# A nanobody against Lectin A

The binder covers a patch of β-strands and adjoining loops on Lectin A from Photorhabdus laumondii subsp. laumondii, where lysines lie among hydrophobic side chains, near a serine-bearing loop. All structures and outcomes here are computed, so experiments could tell a different story.

Target sequence: MSDWSGSVPANAENGKSTGLILKQGDTISVVAHGWVKYGRDNVEWAAPDGPVPNNPQPSSIATLVAKIANKKFAIGNGVLHKTVPVDGELILLFNDVPGTFGDNSGEFQVEVIIESRYSPLK

Starting nanobody: QVQLQESGGGLVQPGGSLRLSCAASGFTFKNYDMSWVRQAPGEGREWVSDIDAGDGRPFYADSVKGRFTIARDNVKNTLYLLMDSLKSDDTAVYYCARGKDPGVGFWEDDADHWGQGTQVTVSS

Backbone model:
């Protein structure tokens, strides 16, 4: 069913490599669920959409993001039928502040579907 | 109120150059990744370039790499696209775009705010 499924640990500062090589113009969908703990004393909780309960101003910190060619894109609980803007391997990341990953725990469960591959010559 | 206003488009011959500008107001410009997106007649939107809020790293579509340069001026709240070696395939309306959340890029469908666009026409 999915082209990739797996877990994305909250303590992985470099994210989770999916092995999916994307090209500009490909279309993908991603769904995610689960809970992680983060923060300096590991007392904060996040879903893929972000901190729980969510009281802060809008922010990408502590959310699930995609990283392609080292550029981050919002994922959260999921995105559907998104056109890939740059070439690269899809990496999935719990987007915490650099240097604060060591105390994080838990993981998100994520599924990725490549809906179509772009072919400009065909 | 968030406002984006593109300017600098025009008619140019192949091989020519243009500089597009996007004046931004109504938000903390320096905190947002910004993008240029273009739309040719009868076609969907095509992402052209991004520039990150943090380190200002540029990203380019393959179709424009080596020819276009994205830049930002966080003092003047202005986004730029410097376009060199223009080709007829570059003919499009060019839009400045901002996503919903500071600190990340956005999928091209997820732009929260767009300008009205500026027309670039490359013809001999």
């Amino acid at each position: 069913m999915s082209d990739w499924s797996g877990s994305v640990p909250a303590n992985a500062e470099n994210g989770k490599s999916t092995g999916l090589i994307l090209k500009q113009g490909d279309t993908i969908s991603v769904v995610a669920h689960g809970w992680v703990k983060y923060g300096r004393d590991n007392v904060e909780w996040a879903a893929p959409d972000g901190p729980v309960p969510n009281n802060p101003q809008p922010s990408s910190i502590a959310t699930l993001v995609a990283k392609i060619a080292n550029k981050k894109f919002a994922i959260g609980n999921g995105v559907l039928h998104k056109t890939v803007p740059v070439d690269g391997e899809l990496i999935l990341l719990f987007n915490d502040v650099p240097g604060t990953f060591g105390d994080n725990s838990g993981e998100f469960q994520v599924e990725v579907i490549i809906e179509s591959r772009y072919s400009p010559l065909k | 109120q968030v406002q984006l206003q593109e300017s600098g488009g025009g008619l140019v011959q192949p091989g020519g150059s243009l500089r597009l500008s996007c004046a931004a107001s109504g938000f903390t410009f320096k905190n947002y990744d910004m993008s240029w997106v273009r739309q040719a007649p009868g076609e969907g939107r095509e992402w052209v370039s991004d520039i990150d809020a943090g380190d200002g790293r540029p990203f380019y579509a393959d179709s424009v790499k080596g020819r276009f340069t994205i830049a930002r001026d966080n003092v003047k709240n202005t986004l730029y696209l410097l376009m060199d070696s223009l080709k007829s395939d570059d003919t499009a309306v060019y839009y400045c775009a901002r996503g919903k959340d500071p600190g990340v890029g956005f999928w091209e469908d997820d732009a929260d705010h767009w300008g009205q666009g500026t027309q670039v026409t490359v013809s001999s």

Numbering runs sequentially along each chain, without an antibody scheme, and residues are the binder's unless marked as the target's. Initially, Asp33, Asp50 and Asp52 form salt bridges with target Lys71, and Asp110 with target Lys82. Trp107 in CDR3 rests against target Phe73, Lys82 and Pro85. Each design modifies the running best and is compared with it; mutations carry forward only where stated.

## Design 1

F59T/W107S/E108A is predicted to impair binding. It removes CDR2 Phe59 from target Lys71, Trp107 from around target Phe73, and CDR3 Glu108 from target Thr83. No reliable pose emerges, but three smaller side chains probably leave too little packing surface.

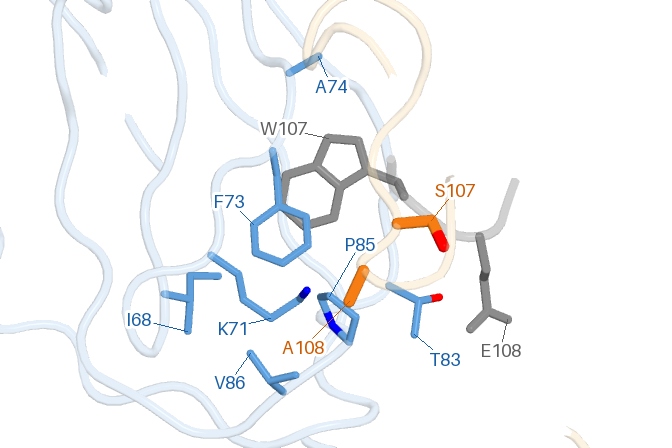
W107S/E108A near target Phe73, Thr83 and Pro85, with old side chains gray, new ones orange and target residues blue. Only one of the repeated predictions is pictured each time, with dashes for its possible hydrogen bonds; some don't hold up in repeat predictions, and the text doesn't count them.

## Design 2

D101I/G105A is predicted to be neutral and is not kept. In CDR3, Ile101 lies against target Ser59 and Ser60, a loop the aspartate only grazes. Ala105 retains the backbone hydrogen bond with target Lys72 and adds packing against target Lys71 and Phe73. Trp107 loses target Pro85, possibly offsetting these gains.

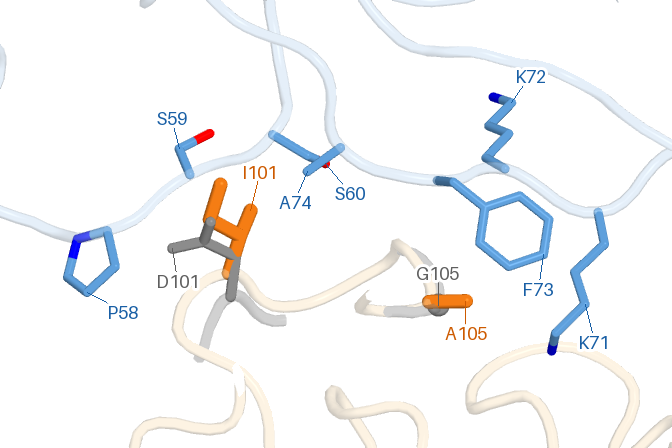
D101I/G105A with target Ser59, Ser60, Lys71 and Phe73.

## Design 3

R57S/G105A/F106D ranks lower. CDR2 loses the arginine that hydrogen-bonds to the backbone of target Asn70, while CDR3 gains a methyl group and loses a phenylalanine that only brushes target Phe73. The binder cannot be placed confidently, so the cause is unclear.

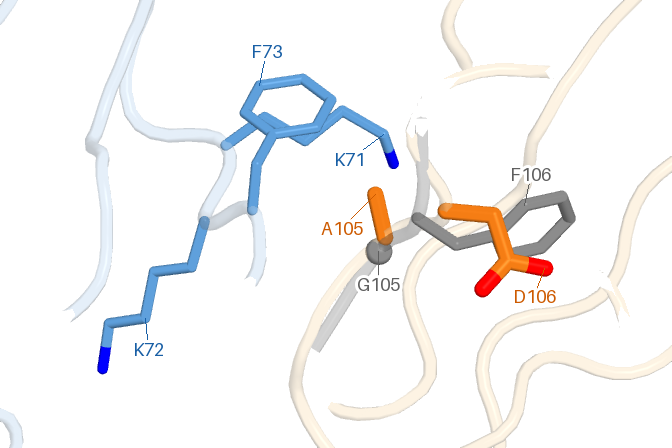
G105A/F106D beside target Lys71, Lys72 and Phe73.

## Design 4

G105A/F106D/E108Y is expected to enhance affinity and becomes the running best. Ala105 adds contact with target Lys71 and Phe73, Asp106 stays peripheral, and Tyr108 takes over packing against target Thr83. Asp101 also gains a hydrogen bond to target Ser60. Design 3 shares the first two mutations, so the difference presumably lies in adding Tyr108, retaining Arg57, or both.

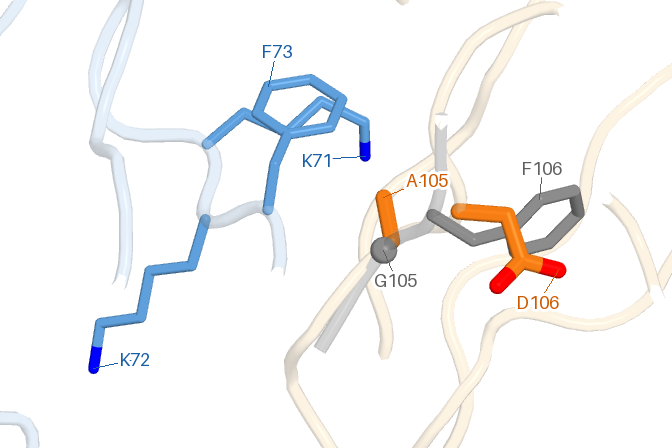
G105A/F106D beside target Lys71, Lys72 and Phe73.

## Design 5

N31Y/G99A/D101I ranks slightly higher and is carried forward. Positions 31 (CDR1) and 99 (CDR3) make no lasting target contact before or after. Ile101 trades the hydrogen bond for packing across target Ser59 and Ser60, while the Pro102 backbone now bonds to that Ser60. A nonpolar side chain may suit this loop when backbone supplies the polar partner.

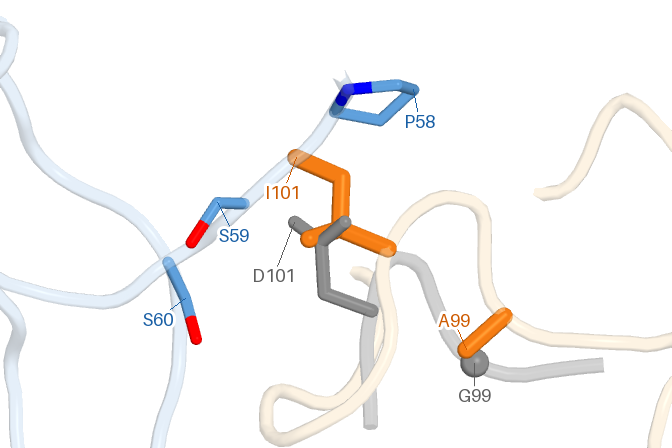
G99A/D101I with target Pro58, Ser59 and Ser60.

## Design 6

With A105G/D106F/Y108R, the modelled interaction gets weaker. Gly105 gives up packing against target Lys71 and Phe73, Phe106 remains marginal, and Asp50 loses its salt bridge. Arg108 adds hydrogen bonds to the target backbone at Thr83 and Pro85, apparently too little to compensate.

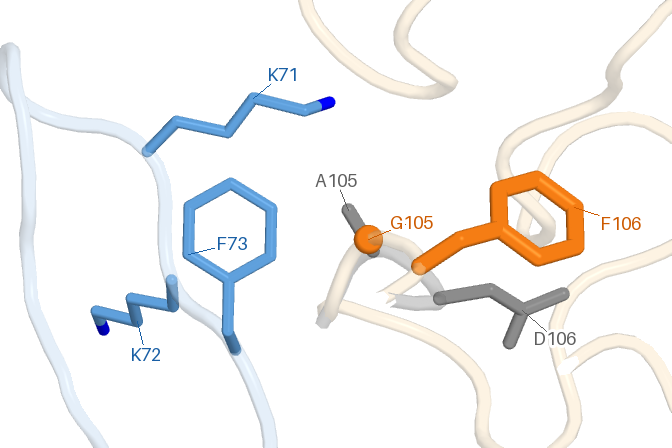
A105G/D106F near target Lys71, Lys72 and Phe73.

## Design 7

A53G/R57S is predicted to improve binding, giving a new running best. Arg57, by now hydrogen-bonded to the backbone of target Ala69, gives way to a serine without steady contact; position 53 has none either way. Asp52 loses its salt bridge, but Trp107 reaches target Val84 and Tyr108 target Pro85. Trimming CDR2 may let CDR3 settle more closely.

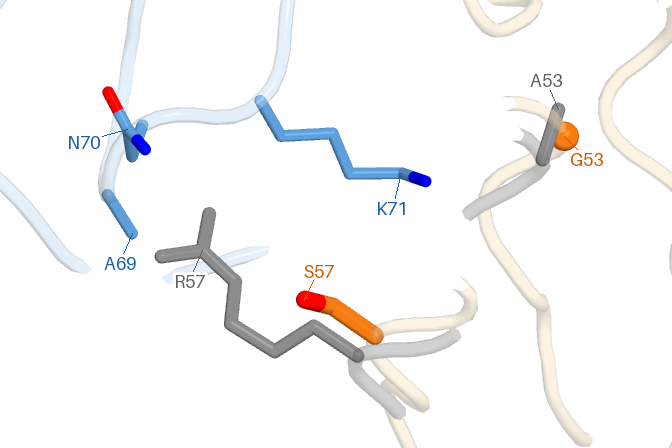
A53G/R57S with target Ala69, Asn70 and Lys71.

## Design 8

V104W/W107M ranks far lower, and its pose is uncertain. In the running best, Val104 meets target Ser60, Lys72 and Phe73. Trp107 nestles among target Ile28, Ala66, Ile68, Phe73, Lys82 and Val84, hydrogen-bonding to the target's Ala74 backbone. Methionine probably cannot replace that broad ring, and tryptophan may crowd position 104.

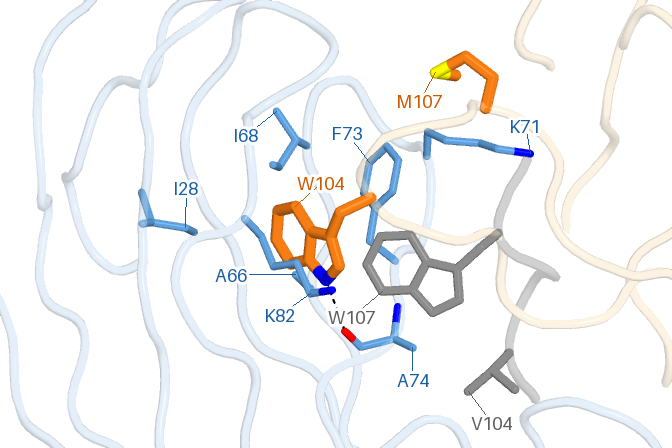
V104W/W107M near target Ile28, Ile68 and Phe73, with the old binder laid onto the new pose.

## Design 9

D50F/Y108H is expected to reduce affinity. In CDR2, Phe50 touches target Lys71, Pro85 and Val86 but cannot keep the salt bridge to the lysine. The smaller His108 holds target Thr83 and loses target Pro85. Extra hydrophobic contact seems a poor exchange here, even with Asp52's salt bridge restored.

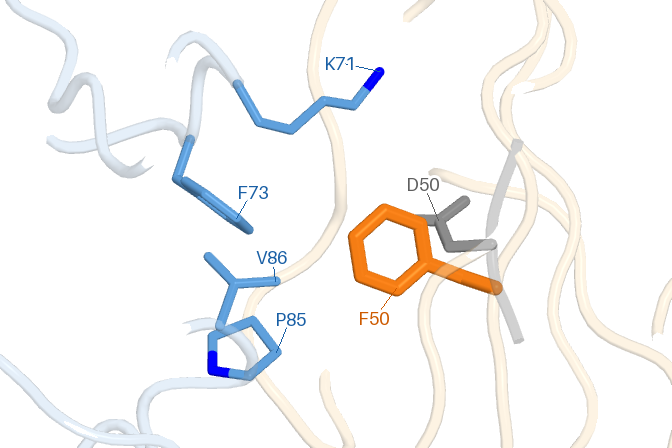
D50F with target Lys71, Pro85 and Val86.

## Design 10

D50Y/I101Y/W107Q is predicted to be strongly deleterious. It removes a charged partner of target Lys71, enlarges the residue beside target Ser59 and Ser60, and substitutes polar glutamine for the well-packed tryptophan. Any of these could matter, and no dependable pose is available to distinguish them.

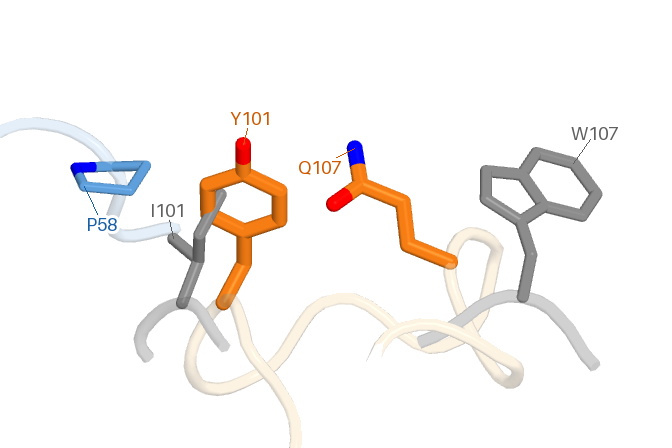
I101Y/W107Q and target Pro58, with the old binder laid onto the new pose.

## Design 11

A105G/D106F/Y108E makes the modelled interaction much weaker. This reversal of design 4 strips the side-chain packing from position 105 and breaks Asp50's salt bridge, while Phe106 adds little. Glu108 keeps tyrosine's partners, target Thr83 and Pro85, though a carboxylate may cover them less well than a ring.

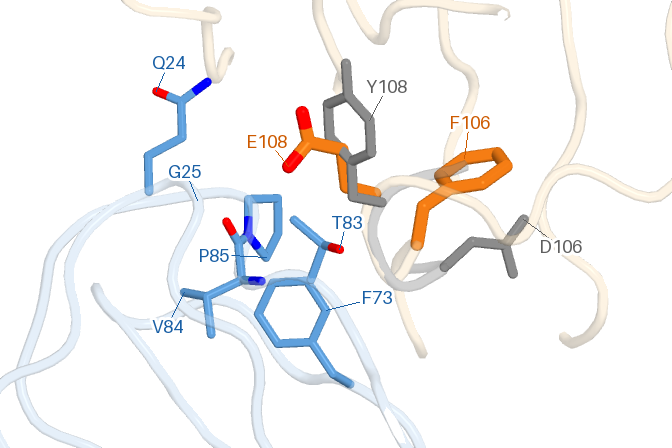
D106F/Y108E with target Phe73, Thr83 and Pro85.

## Design 12

D106P/Y108R/D109G ranks far lower. Pro106 only skims the surface, position 109 stays out of contact, and Arg108 gains hydrogen bonds to target Gln24 and Pro85. Asp50, however, disengages from target Lys71. Removing two acids and adding arginine may be unfavorable near the target's lysines, and proline and glycine could reshape CDR3.

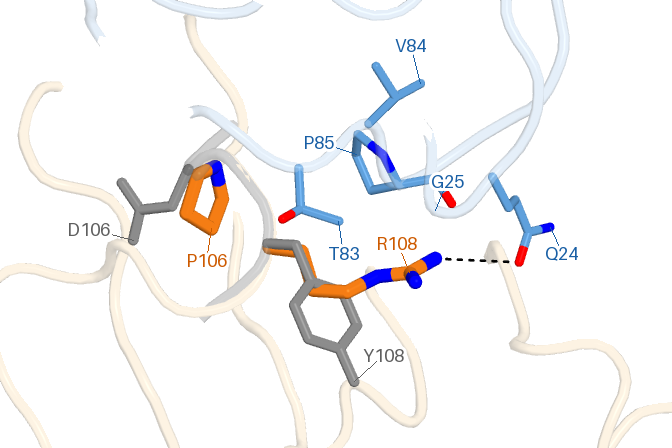
D106P/Y108R with target Gln24, Thr83 and Pro85.

## Design 13

K30R/I101D/A105L is predicted to impair binding severely, leaving no trustworthy pose. Lys30 in CDR1 has no steady contact to lose, whereas Ile101 and Ala105 both sit on the target. Leucine may overfill the space by target Lys71 and Phe73, and aspartate may forfeit packing against the serine loop.

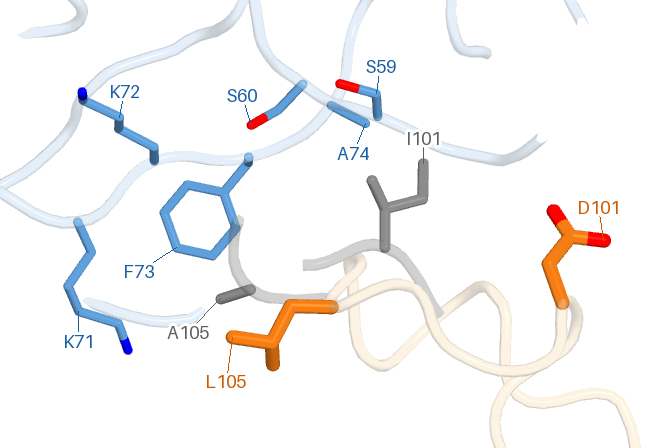
I101D/A105L near target Ser59, Ser60, Lys71 and Phe73.

## Design 14

Y31N/D52E/I101D is expected to reduce affinity sharply. Asp101 lets go of target Ser59 and Ser60, Glu52 hardly reaches target Asn70 and Lys71, and position 31 remains uninvolved. Framework Asp62 also approaches target Asp87. Lost packing and charge repulsion are both plausible causes.

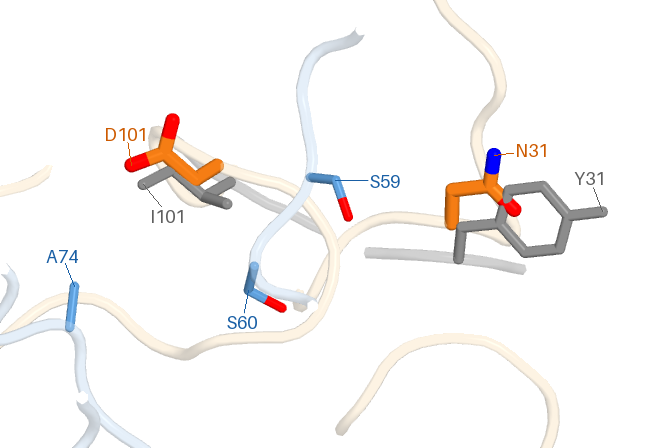
Y31N/I101D with target Ser59, Ser60 and Ala74.

## Design 15

The modelled interaction gets far weaker with A105G/D106P/Y108R. Gly105 retains only its backbone hydrogen bond, and Pro106 stays peripheral. Arg108 still touches target Thr83 but loses the backbone bond there and the contact with target Pro85. Trp107 also leaves target Val84, suggesting a generally looser CDR3.

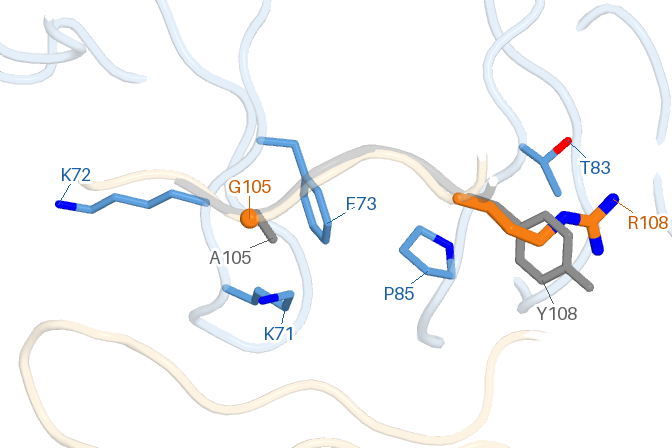
A105G/Y108R with target Lys71, Phe73, Thr83 and Pro85.

## Design 16

I101D/Y108V/D110E is predicted to be deleterious. Val108 preserves contact with target Thr83 and Pro85, and Glu110 keeps the salt bridge to target Lys82. Asp101 again releases the serine loop, the most visible loss, although valine's smaller surface may contribute.

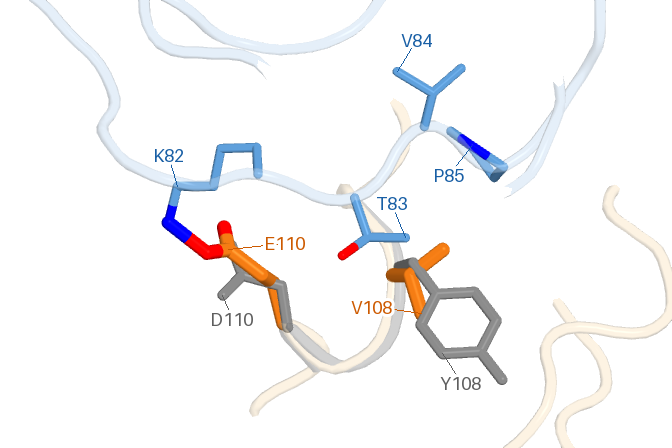
Y108V/D110E beside target Lys82, Thr83 and Pro85.

## What the target favors

Design 7 is the overall best, carrying N31Y/A53G/R57S/G99A/D101I/G105A/F106D/E108Y. It ranks far higher than the start, with moderate confidence in its predicted interface.

Final nanobody: QVQLQESGGGLVQPGGSLRLSCAASGFTFKYYDMSWVRQAPGEGREWVSDIDGGDGSPFYADSVKGRFTIARDNVKNTLYLLMDSLKSDDTAVYYCARAKIPGVADWYDDADHWGQGTQVTVSS

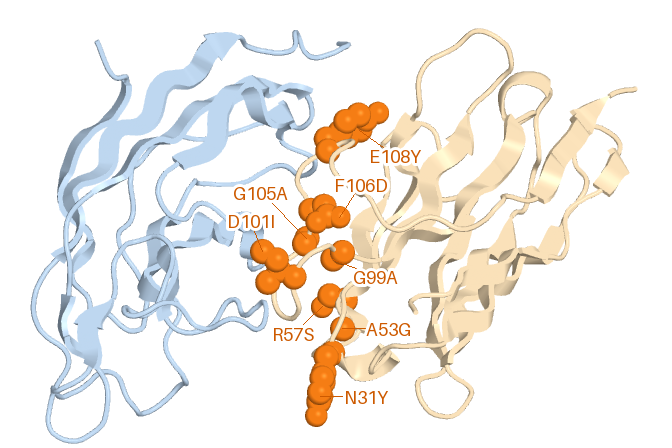
The final complex, target pale blue and binder pale orange, with side chains that differ from the start as orange spheres.

The predictions favor an interface led by CDR3: Trp107 in the hydrophobic patch around target Phe73, compact Val104 and Ala105 along that strand, nonpolar Ile101 on the serine loop, and aromatic Tyr108 over target Thr83 and Pro85. Backbone hydrogen bonds from positions 102, 105 and 108 support this packing. Acids complete it, with Asp33 and Asp50 facing target Lys71 and Asp110 facing target Lys82. Small residues at 53 and 57 are favored as a pair on this background.

The predictions disfavor designs that replace Trp107 or Asp50, put bulk at 104 or 105, restore Asp101 or Gly105, or trade CDR3 acids for positive charge, even when new hydrogen bonds appear. Because these mutations come in groups, each single-position preference remains an inference.